Q: The target is a DUF2442 domain-containing protein from Cytophagales: MPNINRVEFTATAIYLHLSDGTFRSCLFTQACAAFLYHATPQQRANWTLEKRDSVISWPDLGVALTVDGWEIKQHVLTEAAVG

The starting nanobody, numbered sequentially: QVQLVESGGGLVQAGDSLRLSCAASGRISDDYIMAWFRQAPGKEREFVAAITWVDGRTYYADSVRGRFTISKDNAKNTVNLRMNSLKSEDTAIYYCAAARMGFSVSGARESDYDYWGQGTQVTVSS

Co-folded model of the target and the binder:
Amino acid sequence: MPNINRVEFTATAIYLHLSDGTFRSCLFTQACAAFLYHATPQQRANWTLEKRDSVISWPDLGVALTVDGWEIKQHVLTEAAVG
Amino acid sequence: QVQLVESGGGLVQAGDSLRLSCAASGRISDDYIMAWFRQAPGKEREFVAAITWVDGRTYYADSVRGRFTISKDNAKNTVNLRMNSLKSEDTAIYYCAAARMGFSVSGARESDYDYWGQGTQVTVSS
Repeated sequence: MPNINRVEFTATAIYLHLSDGTFRSCLFTQACAAFLYHATPQQRANWTLEKRDSVISWPDLGVALTVDGWEIKQHVLTEAAVG
Repeated sequence: QVQLVESGGGLVQAGDSLRLSCAASGRISDDYIMAWFRQAPGKEREFVAAITWVDGRTYYADSVRGRFTISKDNAKNTVNLRMNSLKSEDTAIYYCAAARMGFSVSGARESDYDYWGQGTQVTVSS
């Protein structure tokens, strides 16, 4: 199963480039990336990869995305999870 | 609704170049991924290339990488496929397709696409 090998932001969208050479994308105006819509460039860039690059999280925004086979699932981070 | 019409197919010789065009009759919104697929006789339809409408980000099947270039023209509301160094293996009906963006959409799976053109034949003779 693919994992995230590169994260790209444009003025309009986020692209998660996967290890199989494909990408998954979402406009900031779409529901799938709404948590990034009002974020500053610094906040958008403040992500970390976890679990062998299968999870990307934005601790400052309280959100993570998990690559689970074909799907990308969004999770709200709890205070304990962010630490 | 988006209606898609391909053009530019024909008979060419191996080593030649050819340019396909896909005209959309409806407005393509920024949340679309556009793609080319192809189907050779007796084979399943396979992914060729995709492009995001908003940013022009592209993805290619390994079999065409380096030889084919997908591009878009916002003013003409078209998606194009420039095919260089054509081989007999490239002989197929080429289809234009469209899907909406989203993290669940890879852009490479036939099932990702909701709108399809009728196809244009490309024949490469040796």

A: All structures and binding effects here are computed, not measured.

Q: Does Gly102Ile/Phe103Leu/Arg109Met in the nanobody's CDR3 improve recognition of the target?

A: No, predicted recognition worsens sharply from the start, our first reference. No reliable pose emerges. Originally, Gly102 pairs backbones with target Ser25, Phe103 nestles among target Ile14, Leu16, Cys26, Leu65 and Ile72, and Arg109 rests on target Trp70. Leucine may underfill that hydrophobic pocket, but the three effects are inseparable.

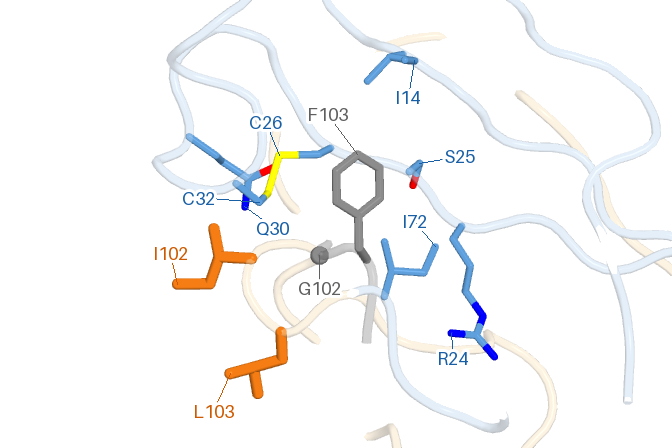
Phe103Leu and Gly102Ile overlaid on the reference pose near target Ser25 and Ile72, with old side chains gray, new ones orange and target residues blue. Dashes in these pictures mark polar contacts in a single prediction; some don't hold up in repeat predictions, and the text doesn't count them.

Q: What happens to binding with Thr52Val/Ser111Glu?

A: It is predicted to weaken. Thr52, in CDR2, hydrogen-bonds to target Tyr15 and contacts Phe23; valine, lacking the hydroxyl, only grazes Tyr15. Nearby, binder Asp55 loses target Thr10. Position 111 has no stable contact either way.

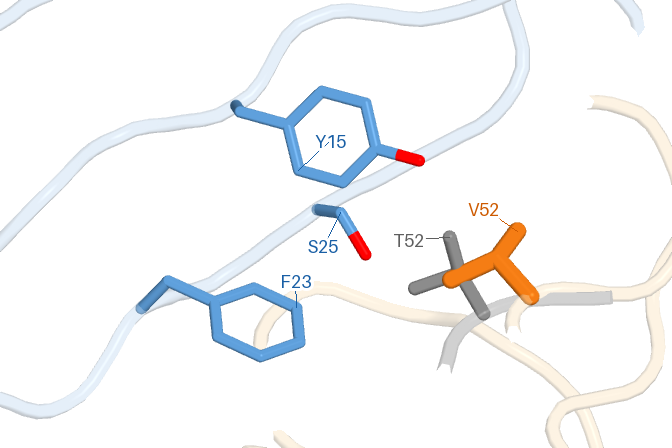
Thr52Val beside target Tyr15 and Phe23.

Q: Does Met101Glu/Gly102Glu/Val105Ala help or hurt?

A: It hurts badly in the prediction, leaving no trustworthy pose. Met101 lies along target Ser25, Cys26 and Leu27, while Val105 is peripheral. Two carboxylates probably suit this close, uncharged stretch poorly.

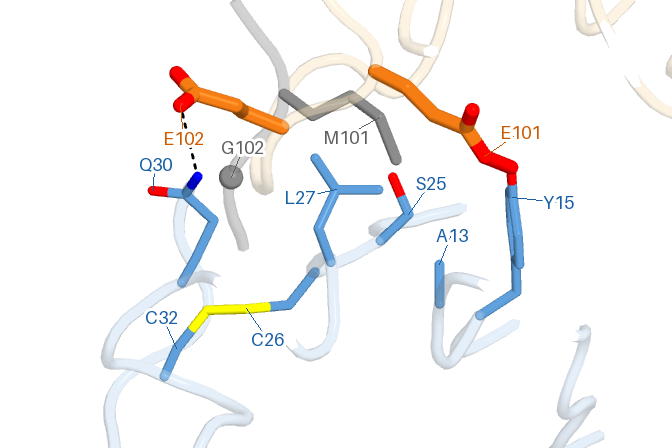
Met101Glu and Gly102Glu near target Ser25, Cys26 and Leu27.

Q: Does Val54Ile/Asp55Glu improve recognition?

A: No, modelled recognition worsens. Glu55 keeps aspartate's hydrogen bonds to target Thr10, Thr12 and Tyr15, but Ile54 only brushes Thr12 and Leu27, where valine packed. Binder Thr52 also loses its bond to target Tyr15, suggesting that the larger residues displace CDR2.

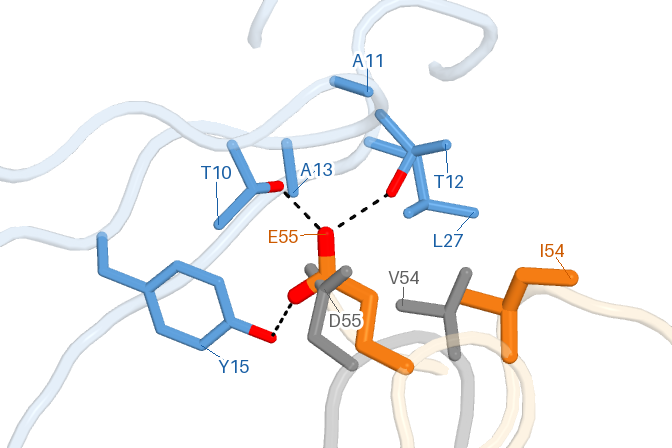
Asp55Glu and Val54Ile near target Thr10, Thr12 and Tyr15.

Q: What if we go with Thr52Val/Arg57Pro/Phe103Trp?

A: Predicted binding gets much weaker. Val52 and Pro57 still contact target Tyr15, but Thr52's hydrogen bond and Arg57's salt bridge to target Glu8 disappear. Trp103 reaches target Asp68 and Gly69 while giving up Ser25 and Ile72, so the larger ring seems to sit differently. New contacts elsewhere do not compensate.

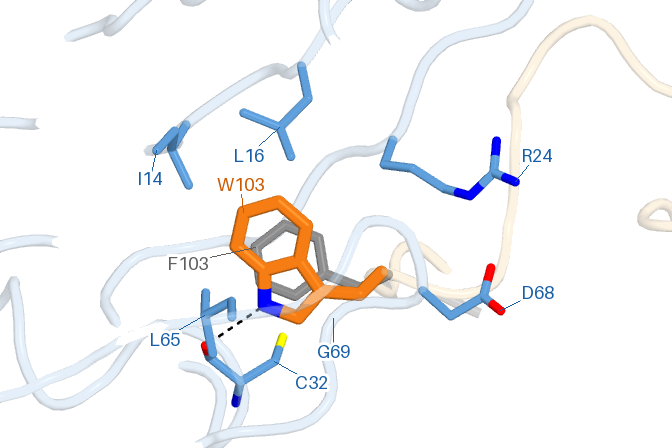
Phe103Trp among target Ile14, Leu16 and Leu65.

Q: Does Arg57Lys/Gly102Phe/Val105Ile help or hurt?

A: It is expected to hurt greatly. Lys57 retains the salt bridge to target Glu8 but loses Phe23, and position 105 stays marginal. Phe102 loses glycine's backbone bond to target Ser25, perhaps because a side chain obstructs the close approach.

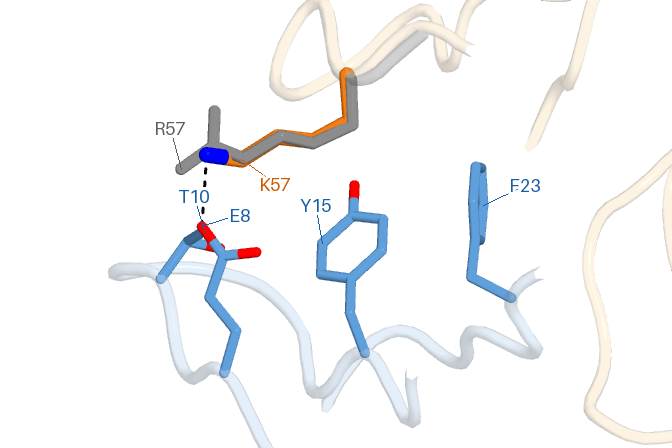
Arg57Lys near target Glu8, Tyr15 and Phe23.

Q: Does Val105Leu/Arg109Phe confer better recognition?

A: No, computed recognition is far worse. Leu105, like valine, skims target Phe23 and Arg24. Phe109 does not maintain arginine's contact with target Trp70, possibly lacking the reach or the charge that favors lying against an aromatic ring.

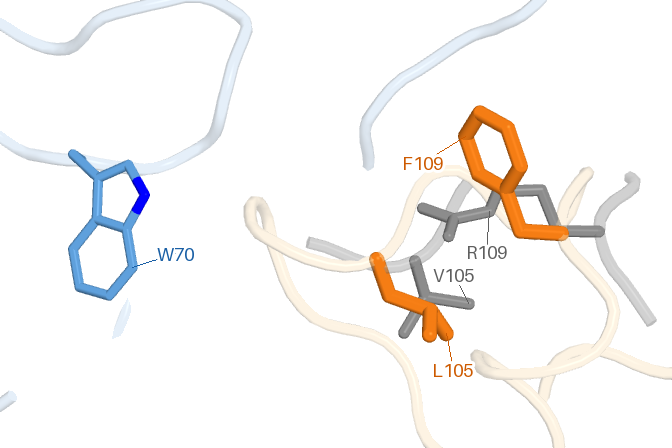
Val105Leu and Arg109Phe with target Trp70.

Q: What happens with Tyr59Arg/Ser106Ala?

A: Predicted binding drops steeply, and the pose becomes uncertain. In the reference, CDR2's Tyr59 covers target Gly21, Thr22 and Phe23, and Ser106 touches target Arg24 and Trp70. Flexible arginine may be a poor replacement for a flat ring against that strand.

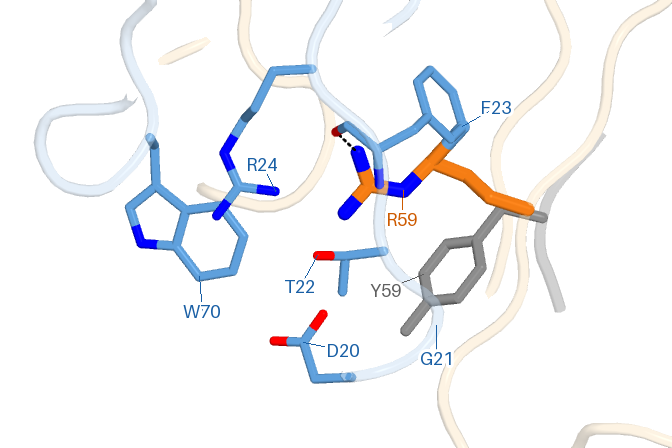
Tyr59Arg near target Gly21, Thr22 and Phe23.

Q: Does Thr58Leu/Tyr59Asp help or hurt?

A: It hurts severely in the model, with no dependable placement. Thr58 hardly meets target Phe23, so losing Tyr59's ring is the likelier cause. Aspartate could also be repelled by target Asp20.

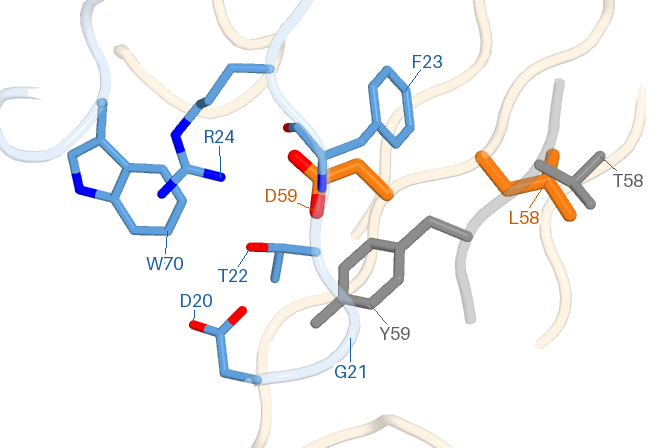
Tyr59Asp and Thr58Leu near target Asp20 and Phe23.

Q: Does Asp30Phe/Arg109Trp improve recognition?

A: No, predicted recognition worsens greatly, and no convincing complex forms. Asp30, in CDR1, only grazes target Leu27. Tryptophan may be unable to reproduce Arg109's contact with target Trp70, though the exposed Phe30 could also contribute.

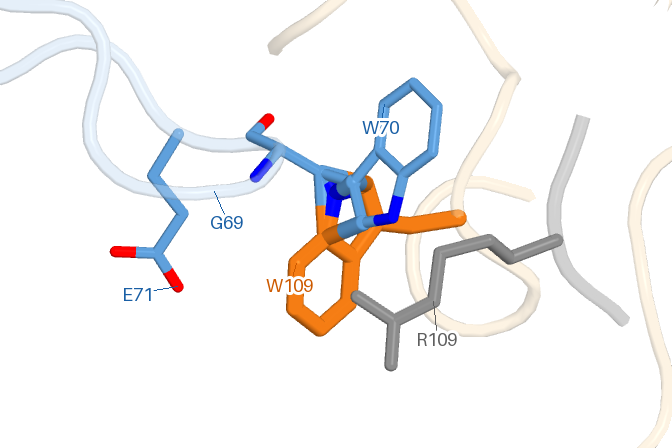
Arg109Trp near target Trp70 and Glu71.

Q: What happens to binding with Arg57Ser/Ser106Asp/Arg109Met?

A: It is expected to fall sharply, with the pose unresolved. Serine is probably too short to span target Glu8, Tyr15 and Phe23 as Arg57 does. Both binder residues touching target Trp70 change too, and placing aspartate near target Arg24 brings no rescue.

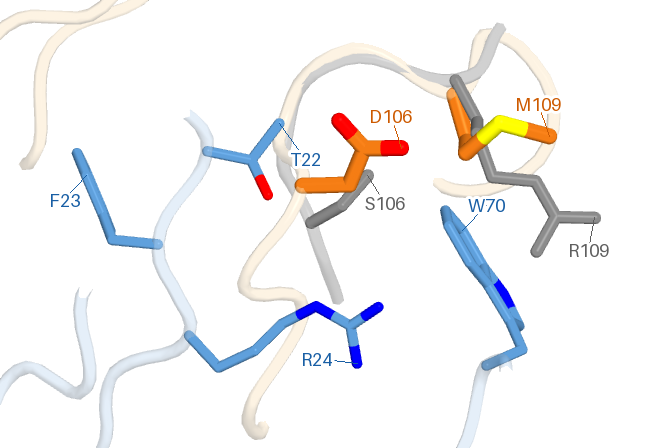
Ser106Asp and Arg109Met overlaid on the reference pose near target Arg24 and Trp70.

Q: Does Gly56Asp/Gly107Ser/Ala108Gly help or hurt?

A: It helps in the prediction and becomes the reference. None of the original three holds a stable contact. Ser107 now packs against target Phe23 and hydrogen-bonds to its backbone through both main chain and hydroxyl. Gly108 brushes target Thr22, and Asp56 stays clear. Fastening the strand's edge plausibly explains the gain, although Ser107 is not tested alone.

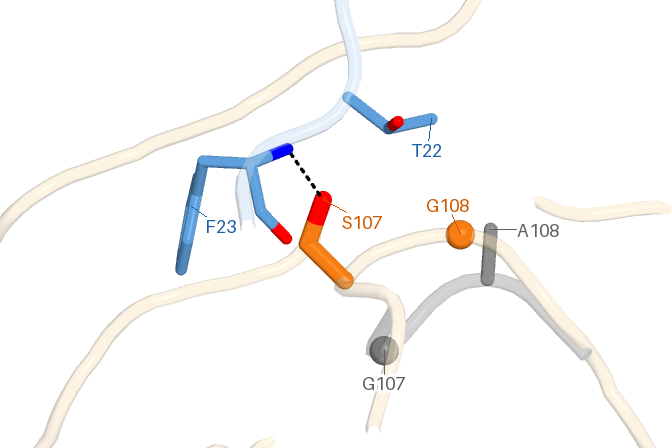
Gly107Ser and Ala108Gly beside target Thr22 and Phe23.

Q: Does Arg57Lys/Phe103Tyr/Arg109Ser improve recognition?

A: No, modelled recognition is far below the new reference, without a credible pose. Tyr103 would push a hydroxyl into the hydrophobic pocket around target Leu16 and Leu65, and Ser109 may not reach target Trp70. Either could matter, as could lysine's fit against target Tyr15.

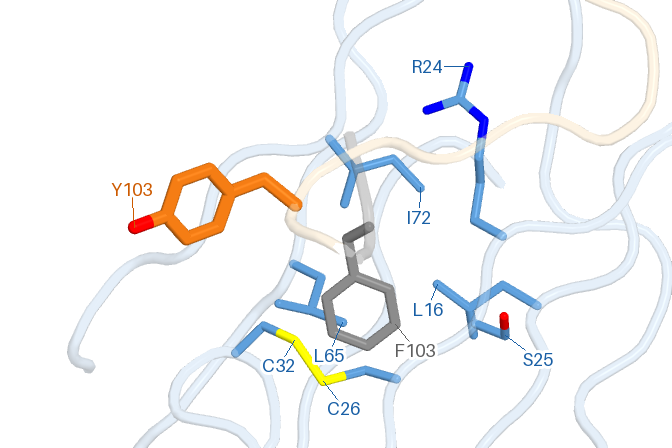
Phe103Tyr overlaid on the reference pose among target Leu16, Leu65 and Ile72.

Q: What if we go with Asp55Val/Ser107Thr?

A: Predicted binding gets much weaker. Valine cannot accept Asp55's hydrogen bonds from target Thr10, Thr12 and Tyr15, and neighboring binder Val54 loses its packing. Thr107 keeps the side-chain bond to target Phe23 but loses the backbone pairing. Both sites probably suffer.

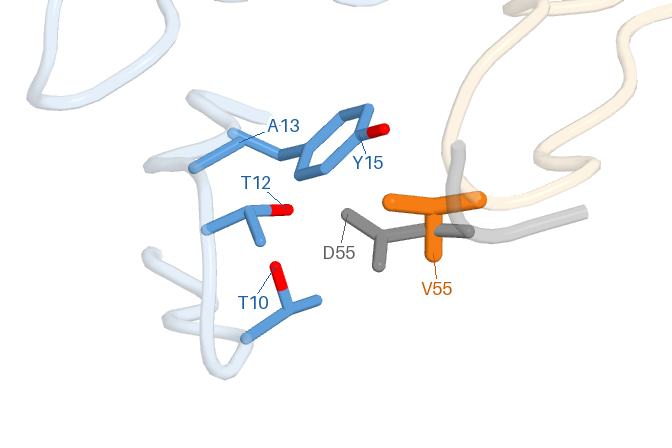
Asp55Val near target Thr10, Thr12 and Tyr15.

Q: Does Arg57Met/Thr58Ile help or hurt?

A: It is predicted to help, and is carried forward. Met57 gives up the salt bridge but still contacts target Glu8 and Tyr15, adding Phe23, which arginine no longer reaches in the reference. Ile58 gains a light touch on target Phe23, and binder Ser104 bonds to target Ile72's backbone, though some packing elsewhere is lost. Covering the aromatic rings may matter more than charge here.

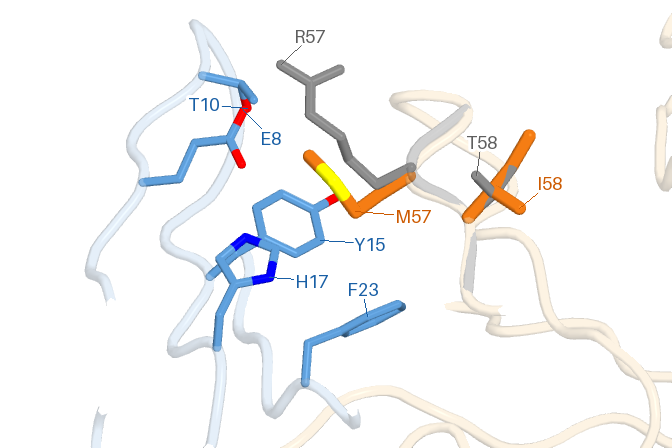
Arg57Met and Thr58Ile near target Glu8, Tyr15 and Phe23.

Q: Does Thr52Ile/Val105Ala/Ser106Ala confer better recognition?

A: No, computed recognition worsens greatly. Ile52 preserves packing on target Tyr15 and Phe23 but not the hydrogen bond. Ala105 makes only glancing contacts, and Ala106 leaves target Arg24. Binder Ser104 and Ser107 each lose a bond to the target backbone, suggesting CDR3 loosens.

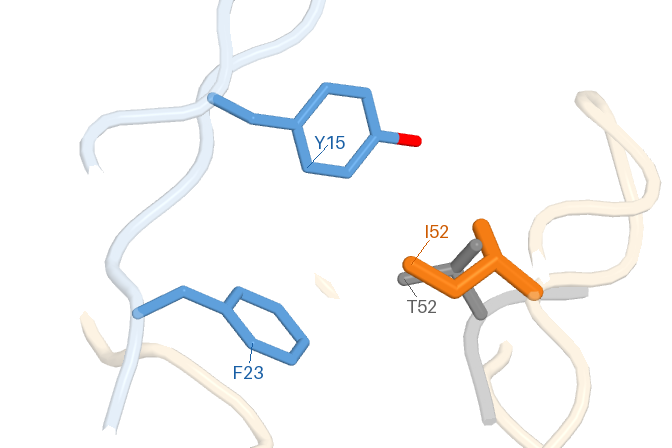
Thr52Ile beside target Tyr15 and Phe23.

Q: What happens to binding with Asp112Asn/Asp114Lys?

A: It is predicted to improve, making this the reference. Neither CDR3 position steadily touches the target before or after, so contacts do not explain it. Altered net charge or loop shape might.

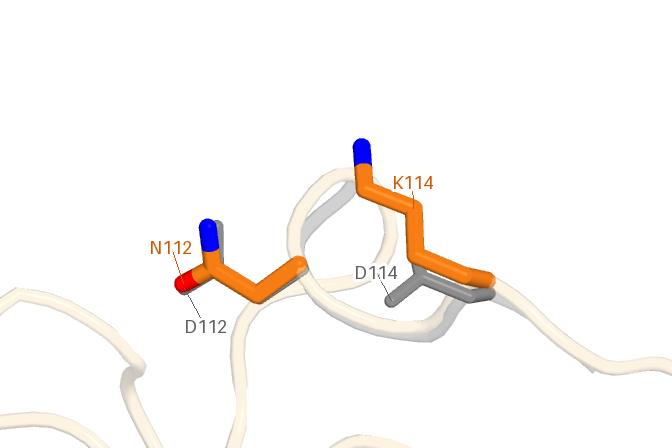
Asp112Asn and Asp114Lys, with no target residue close enough to draw.

Q: Does Phe103Thr/Gly108Pro help or hurt?

A: It hurts badly in the model, leaving the placement uncertain. Small, polar threonine would vacate much of the pocket Phe103 fills between target Ile14, Leu16 and Ile72. Proline, replacing a glycine that skims target Thr22, may also constrain the loop.

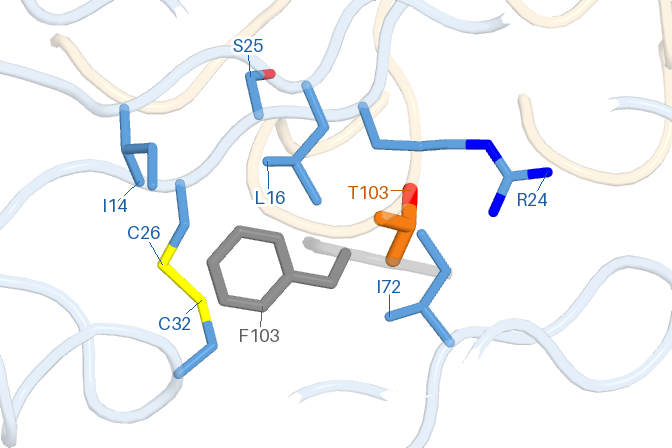
Phe103Thr overlaid on the reference pose among target Ile14, Leu16 and Ile72.

Q: Does Val54Trp/Arg109Met improve recognition?

A: No, predicted recognition is far worse, and no reliable pose remains. Tryptophan may crowd the spot where Val54 meets target Thr12, while methionine removes arginine's charge beside target Trp70.

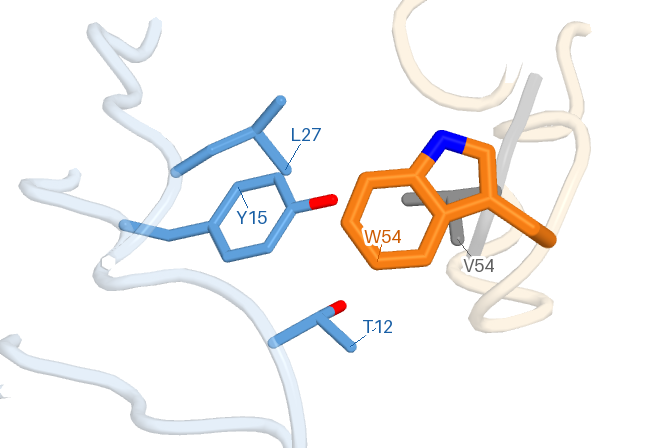
Val54Trp near target Thr12, Tyr15 and Leu27.

Q: Which design is best overall?

A: The one carrying Gly56Asp/Arg57Met/Thr58Ile/Gly107Ser/Ala108Gly/Asp112Asn/Asp114Lys. It is predicted to bind far better than the start, with a confidently modelled interface.

Its sequence: QVQLVESGGGLVQAGDSLRLSCAASGRISDDYIMAWFRQAPGKEREFVAAITWVDDMIYYADSVRGRFTISKDNAKNTVNLRMNSLKSEDTAIYYCAAARMGFSVSSGRESNYKYWGQGTQVTVSS

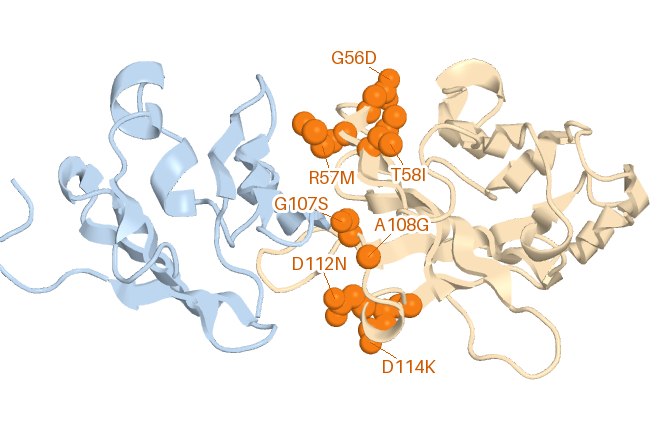
The whole final complex, target pale blue and binder pale orange, with side chains that differ from the start as orange spheres.

Q: What does this target want from a binder?

A: In CDR3, the predictions favor Phe103 in the target's hydrophobic pocket, with Met101 and Gly102 lying close along the strand at target Ser25. Small serines at binder 104, 106 and 107 meet target Ile72, Arg24 and Phe23, while binder Arg109 rests on target Trp70.

In CDR2, they favor Thr52 and Asp55 for hydrogen bonds to target Tyr15, with Asp55 also engaging target Thr10 and Thr12. They also favor compact Val54, Met57 across the target's aromatic rings, and Tyr59 against target Gly21 to Phe23.

The predictions discourage resizing binder Phe103, adding bulk at 54 or 102, removing hydrogen bonding at 52 or 55, putting charge at 59 or 101, and replacing Arg109. Every step combines substitutions, so these preferences for individual positions remain inferences.